Designing a minibinder against a STAS domain-containing protein

How does a helical binder cover a surface where greasy side chains, charged groups and exposed backbone lie side by side? That is the problem posed by this patch of strands and loops on a STAS domain-containing protein from Pseudomonadota.

Target sequence: MSFHTQVWVYPFDGEPLNVAGSRDRIVSFIDEHALSHDVLKHLTEACQSALPTSTLFYLDSWSIIALFTKLAQCLPNASFAVKGAGEEPRDIWSREYENGAVTFEAGPFQD

Starting binder, 72 residues: SRELQFAIEDSPIVGYARFAERVLAGILRELEDPGLSEEDRRRDEENAAYLREFLREIYAHIAEPRRAFAAQ

Structure prediction before any mutation:
Amino acid sequence: MSFHTQVWVYPFDGEPLNVAGSRDRIVSFIDEHALSHDVLKHLTEACQSALPTSTLFYLDSWSIIALFTKLAQCLPNASFAVKGAGEEPRDIWSREYENGAVTFEAGPFQD
Amino acid sequence: SRELQFAIEDSPIVGYARFAERVLAGILRELEDPGLSEEDRRRDEENAAYLREFLREIYAHIAEPRRAFAAQ
């Protein structure tokens, strides 16, 4: 059964996150983690606007967090937030990134 | 207009805290139902504990507004 996670991306700098410029590294990450290549399409849709954007990912919360953490590493000058809401209350989480690193995290709390 | 509406509606941290509070309130209401099964009660108690901790962390973060908003 695929996970469905609603993901909200908020670029703090008023510019879209440059997924296209990071494409090769993101594709390598996707391949390394055996993720569907539809994930790149979802990521691109989530990041293409300078305004907060909500996109449905067919992916679990931890894989999405890893994906955005990788994207932040690719974009050391970007400042942005990512919020996620999966199928259960314990899949409600938040991350913020700045200077290529996570600067705030809440949930999902591990087992 | 849309940018203004965005600024009002889409504070990423405050709006998300309110969303989590609504989910928690629903769980707490369900726990008041005497017909709730033991399995569902246990799940609801675990989820409520999760949301309380999540909200505690969010509200602690809101005390630092520069990190919660693109206010640089």

The binder meets the site with two helices. Every structure and every effect on binding described here comes from computational prediction, not measurement. Each candidate is made from, and compared with, the best design so far, called the reference.

1. How does Y16->L affect recognition of the target? On binder helix 1, Y16 rests against the target's K83 and I92 and hydrogen-bonds to its G84 backbone. Result: predicted recognition suffers. The leucine variant cannot be placed reliably, but it may miss the broad, flat ring.

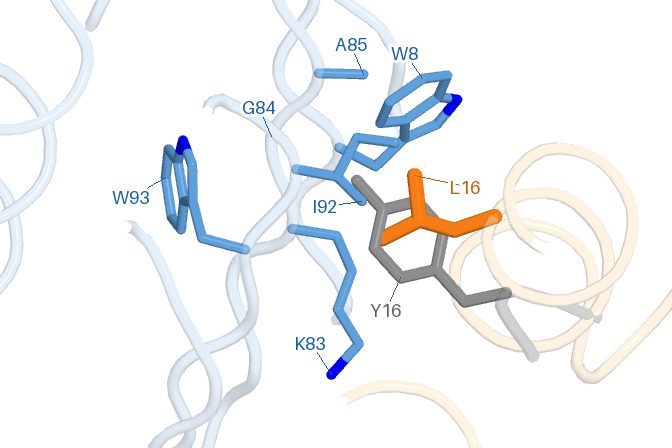
Y16->L near target K83, G84 and I92, with the old side chain gray, the new one orange and target residues blue. Throughout, dashed lines are the polar contacts of just the one model drawn; the text counts only contacts that most of the models share.

2. Good or bad for binding: H61->M? On helix 2, H61 touches target E96 and F104 and hydrogen-bonds to E96. Result: bad, by prediction. The bound arrangement is uncertain. Methionine's side chain cannot donate that hydrogen bond, which may explain the loss.

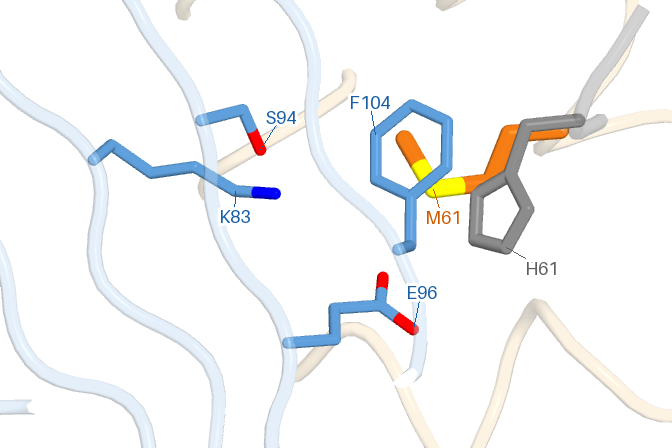
H61->M overlaid on the reference pose, near target E96 and F104.

3. If I13->N is made, does binding suffer? I13, on helix 1, only grazes target K83, S94, E96 and F104. Result: no, predicted binding improves greatly, and this becomes the reference. N13 hydrogen-bonds to both K83 and E96. An amide can accept from lysine and donate to glutamate, so it probably suits this charged pair much better than a hydrocarbon does.

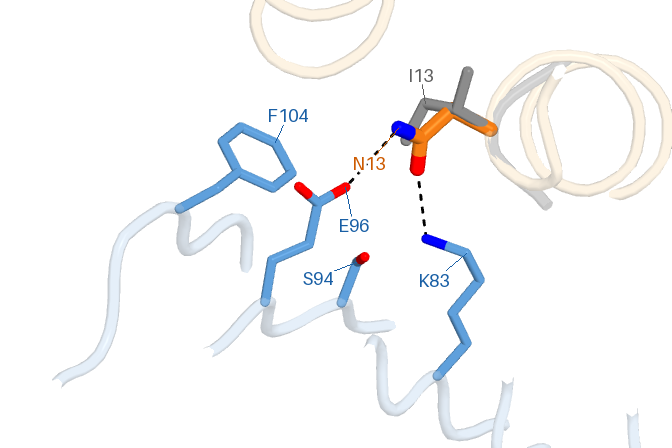
I13->N near target K83, S94, E96 and F104.

4. What does F19->I do to recognition? The ring of F19, on helix 1, lies against target A85 and I92. Result: modelled recognition suffers badly. No dependable pose emerges. A shorter, branched side chain plausibly cannot cover this nonpolar patch.

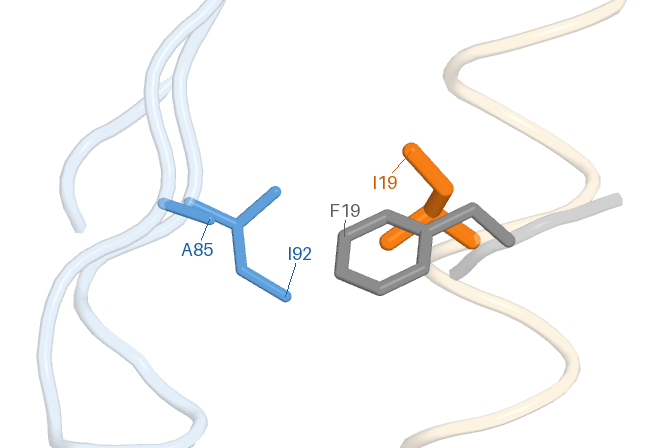
F19->I near target A85 and I92.

5. Are F19->M and H61->K together good or bad for binding? F19 covers target A85 and I92, while H61 meets target E96 and F104. Result: very bad, as computed. The model cannot settle on a placement. Both mutations replace rings with flexible chains, and their shares of the damage cannot be separated.

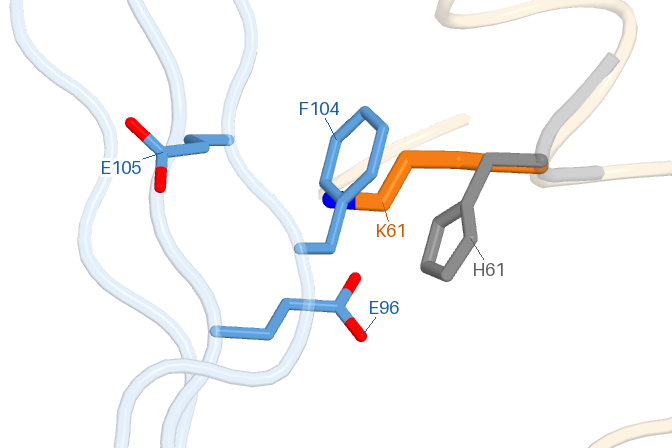
H61->K overlaid on the reference pose, near target E96, F104 and E105.

6. Does binding suffer with F19->L, another replacement for the ring over target A85 and I92? Result: yes, predicted binding falls sharply. L19 makes no lasting contact with the target. Taken with the isoleucine result, this suggests that the position needs phenylalanine's reach and shape as well as its greasiness.

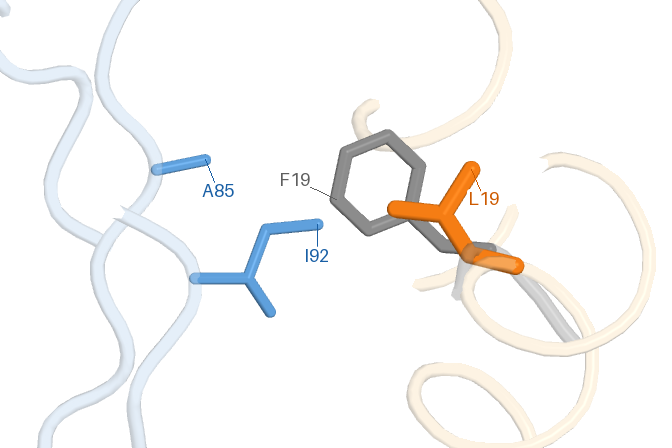
F19->L near target A85 and I92.

7. How does recognition respond to Y16->F with I58->L? Y16 touches target K83 and I92 and bonds to the G84 backbone; I58, on helix 2, just brushes target F104. Result: predicted recognition improves, and both mutations enter the reference. F16 loses the hydrogen bond but keeps K83 and I92 and adds target W8, while L58 settles against F104. Better packing at either position, or both, could be responsible.

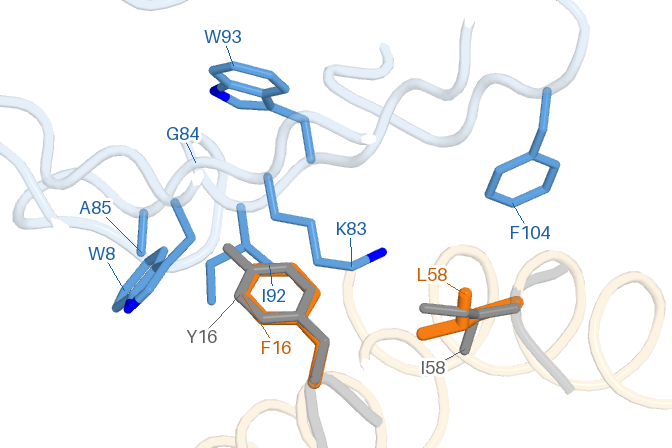
Y16->F and I58->L near target W8, K83, I92 and F104.

8. Good or bad for binding: P65->R? P65, on helix 2, has no consistent contact with the target. Result: very good in the prediction, making this the new reference. R65 only skims target E96, while binder I8 now meets target F12. These contacts hardly explain so large a gain. Proline disrupts helical hydrogen bonding, so removing it may steady the helix.

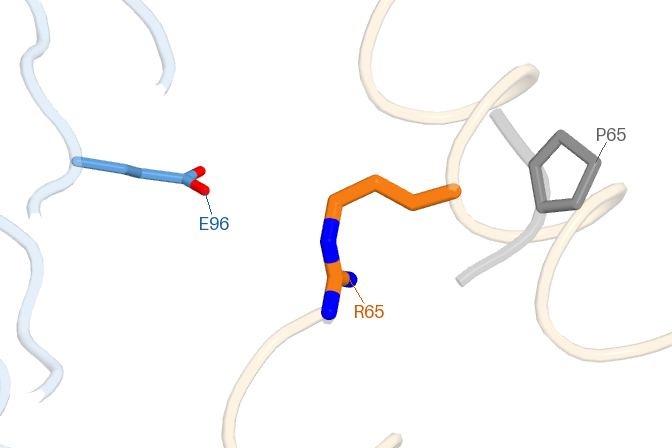
P65->R near target E96.

9. Would V23->Q hurt binding? V23, on helix 1, nestles against target P89 and I92. Result: yes, modelled binding weakens. Q23 keeps I92 but loses P89, and binder Q5, I8 and E9 all let go of target F12. A longer, polar side chain may fit this nonpolar spot poorly and shift the helix.

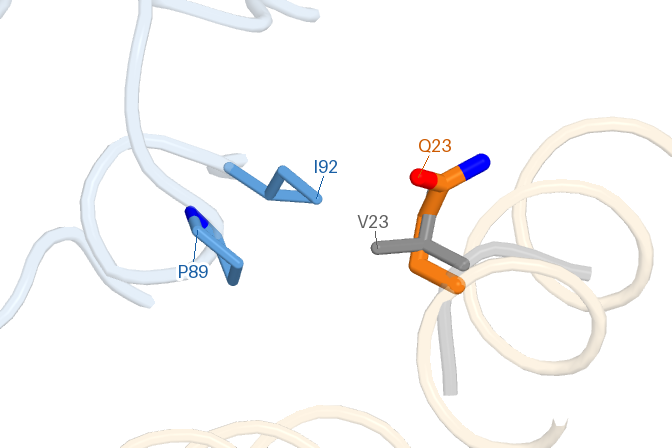
V23->Q near target P89 and I92.

10. What is the effect of E46->Y on recognition? E46, on helix 2, forms a salt bridge with target R90. Result: predicted recognition looks essentially the same, so the reference stays. Y46 leans on R90, and binder Y50 gains packing with target I92. The added packing may offset the lost charge pair.

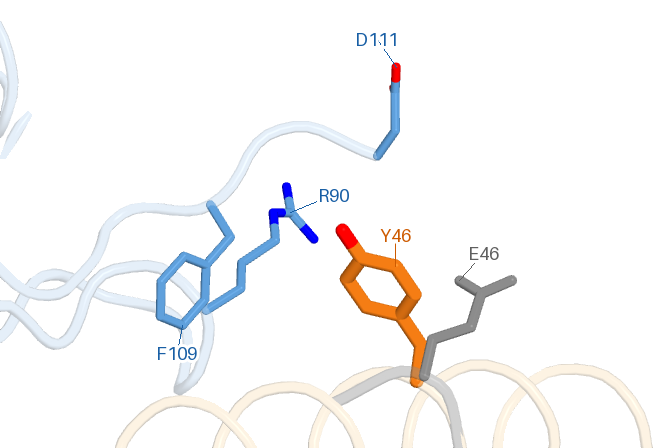
E46->Y near target R90, F109 and D111.

11. Is E57->A good or bad for binding? E57, on helix 2, lightly touches target F104, A106 and G107. Result: neither, by prediction, and the mutation is not kept. A57 still grazes F104 and A106, suggesting that the glutamate contributes little here.

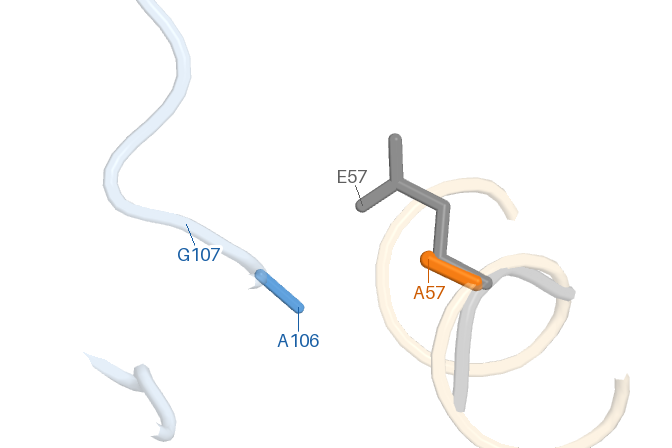
E57->A near target A106 and G107.

12. If N47->I is made, does binding suffer? N47, on helix 2, contacts target P89 and hydrogen-bonds to R90. Result: no, it is expected to hold steady, and the reference stands. I47 lies against both residues, but binder V23 loses target I92, and binder I27 and Y50 lose P89. The gains and losses may cancel.

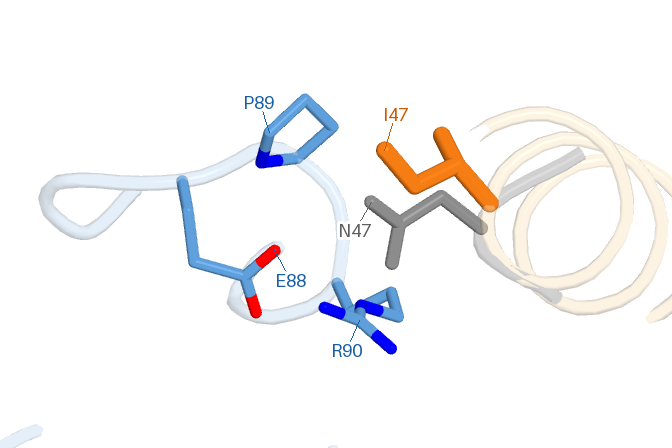
N47->I near target E88, P89 and R90.

13. How do Y50->R and F54->D, both on helix 2, affect recognition? Y50 spans target P89, R90, G107, P108 and F109 and hydrogen-bonds to the I92 backbone. F54 covers target I92, W93, S94 and A106. Result: computed recognition suffers severely. There is no trustworthy pose to inspect. Putting charges in place of two well-packed rings is probably costly, though neither mutation is tested alone.

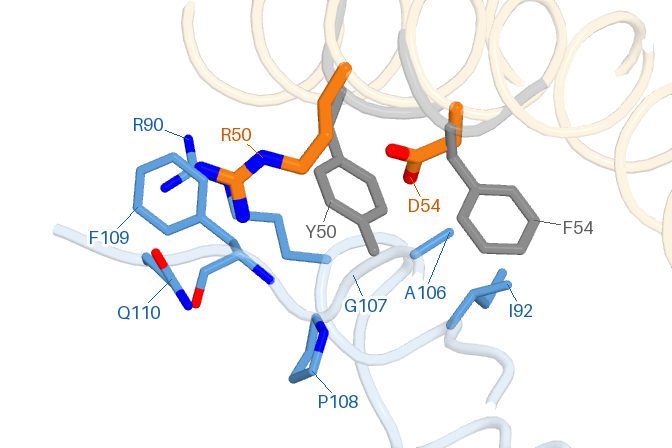
Y50->R and F54->D overlaid on the reference pose, near target R90, I92, A106 and F109.

14. Good or bad for binding: E9->Q? E9, on helix 1, rests on target F12. Result: neither in the model, leaving the reference unchanged. Q9 keeps that contact, which apparently needs no charge. Binder R65 gains a salt bridge with target E96, without evident net benefit.

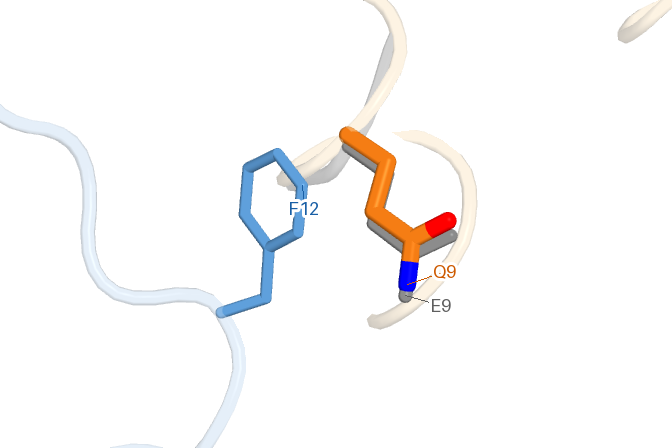
E9->Q near target F12.

15. Does binding suffer when V23->Y replaces the valine against target P89 and I92? Result: yes, predicted binding drops. Y23 keeps both contacts and binder R65 pairs with target E96, but binder I27 loses P89 and binder Q5 loses its bond to target F12. The bulky ring may push the helix out of position.

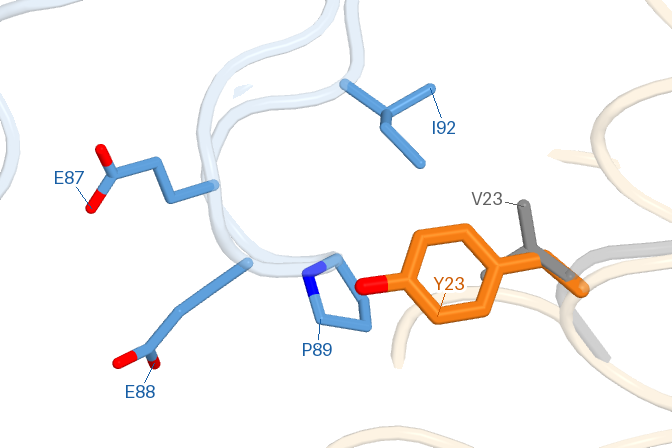
V23->Y near target E87, E88, P89 and I92.

16. What does Q5->I do to recognition? Q5, early in helix 1, hydrogen-bonds to the backbone of target F12. Result: recognition is predicted to suffer. I5 finds no stable contact, and binder I8 and E9 lose F12, although binder R65 pairs with target E96. The glutamine's bond may tether this end of the helix.

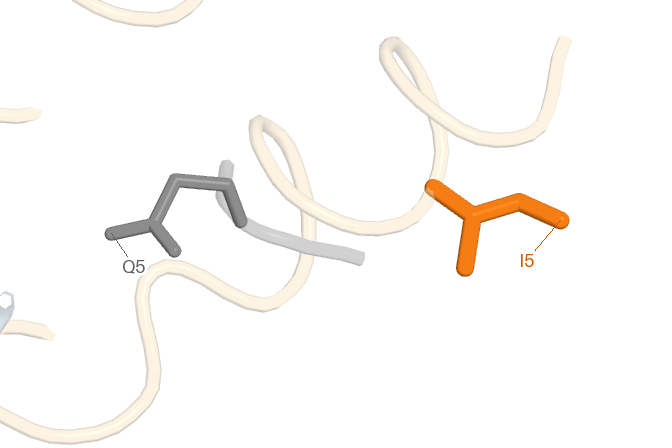
Q5->I with the earlier binder overlaid on the new pose and no target residue close enough to draw.

The best design overall is candidate 8, which carries I13->N, Y16->F, I58->L and P65->R. It is predicted to bind far better than the start, with a confidently modelled interface.

Final sequence: SRELQFAIEDSPNVGFARFAERVLAGILRELEDPGLSEEDRRRDEENAAYLREFLRELYAHIAERRRAFAAQ

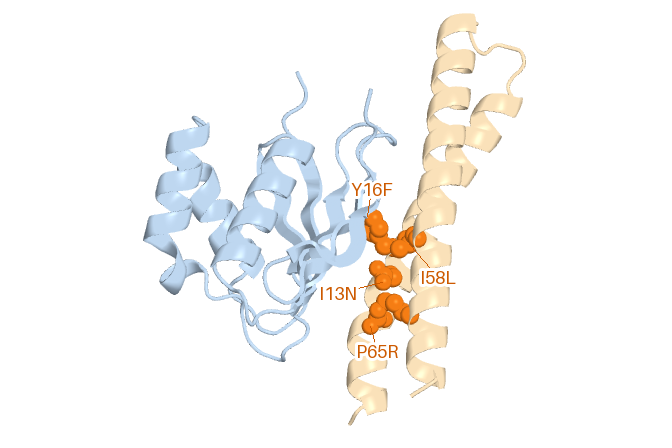
The whole final complex, with the target pale blue, the binder pale orange and side chains that differ from the start as orange spheres.

What does this target want from a binder? The predictions favor an aromatic core, with binder F16, F19, Y50 and F54 gathered around target I92. Position 16 accepts tyrosine or phenylalanine, position 19 prefers phenylalanine, and the evidence for 50 and 54 applies to them as a pair. Beside this core, compact, nonpolar V23 fits against target P89, and L58 meets target F104.

Where the target offers charges or backbone, the predictions favor hydrogen-bonding partners: N13 for target K83 and E96, H61 for E96, and Q5 for the F12 backbone. Arginine is preferred to proline at 65, perhaps for the helix's sake. Binder positions 9, 46, 47 and 57 tolerate the replacements tried.

The changes to avoid, by these predictions, are trading core rings for aliphatic or charged side chains, putting a long polar or bulky residue at 23, and placing nonpolar residues at 5, 13 or 61.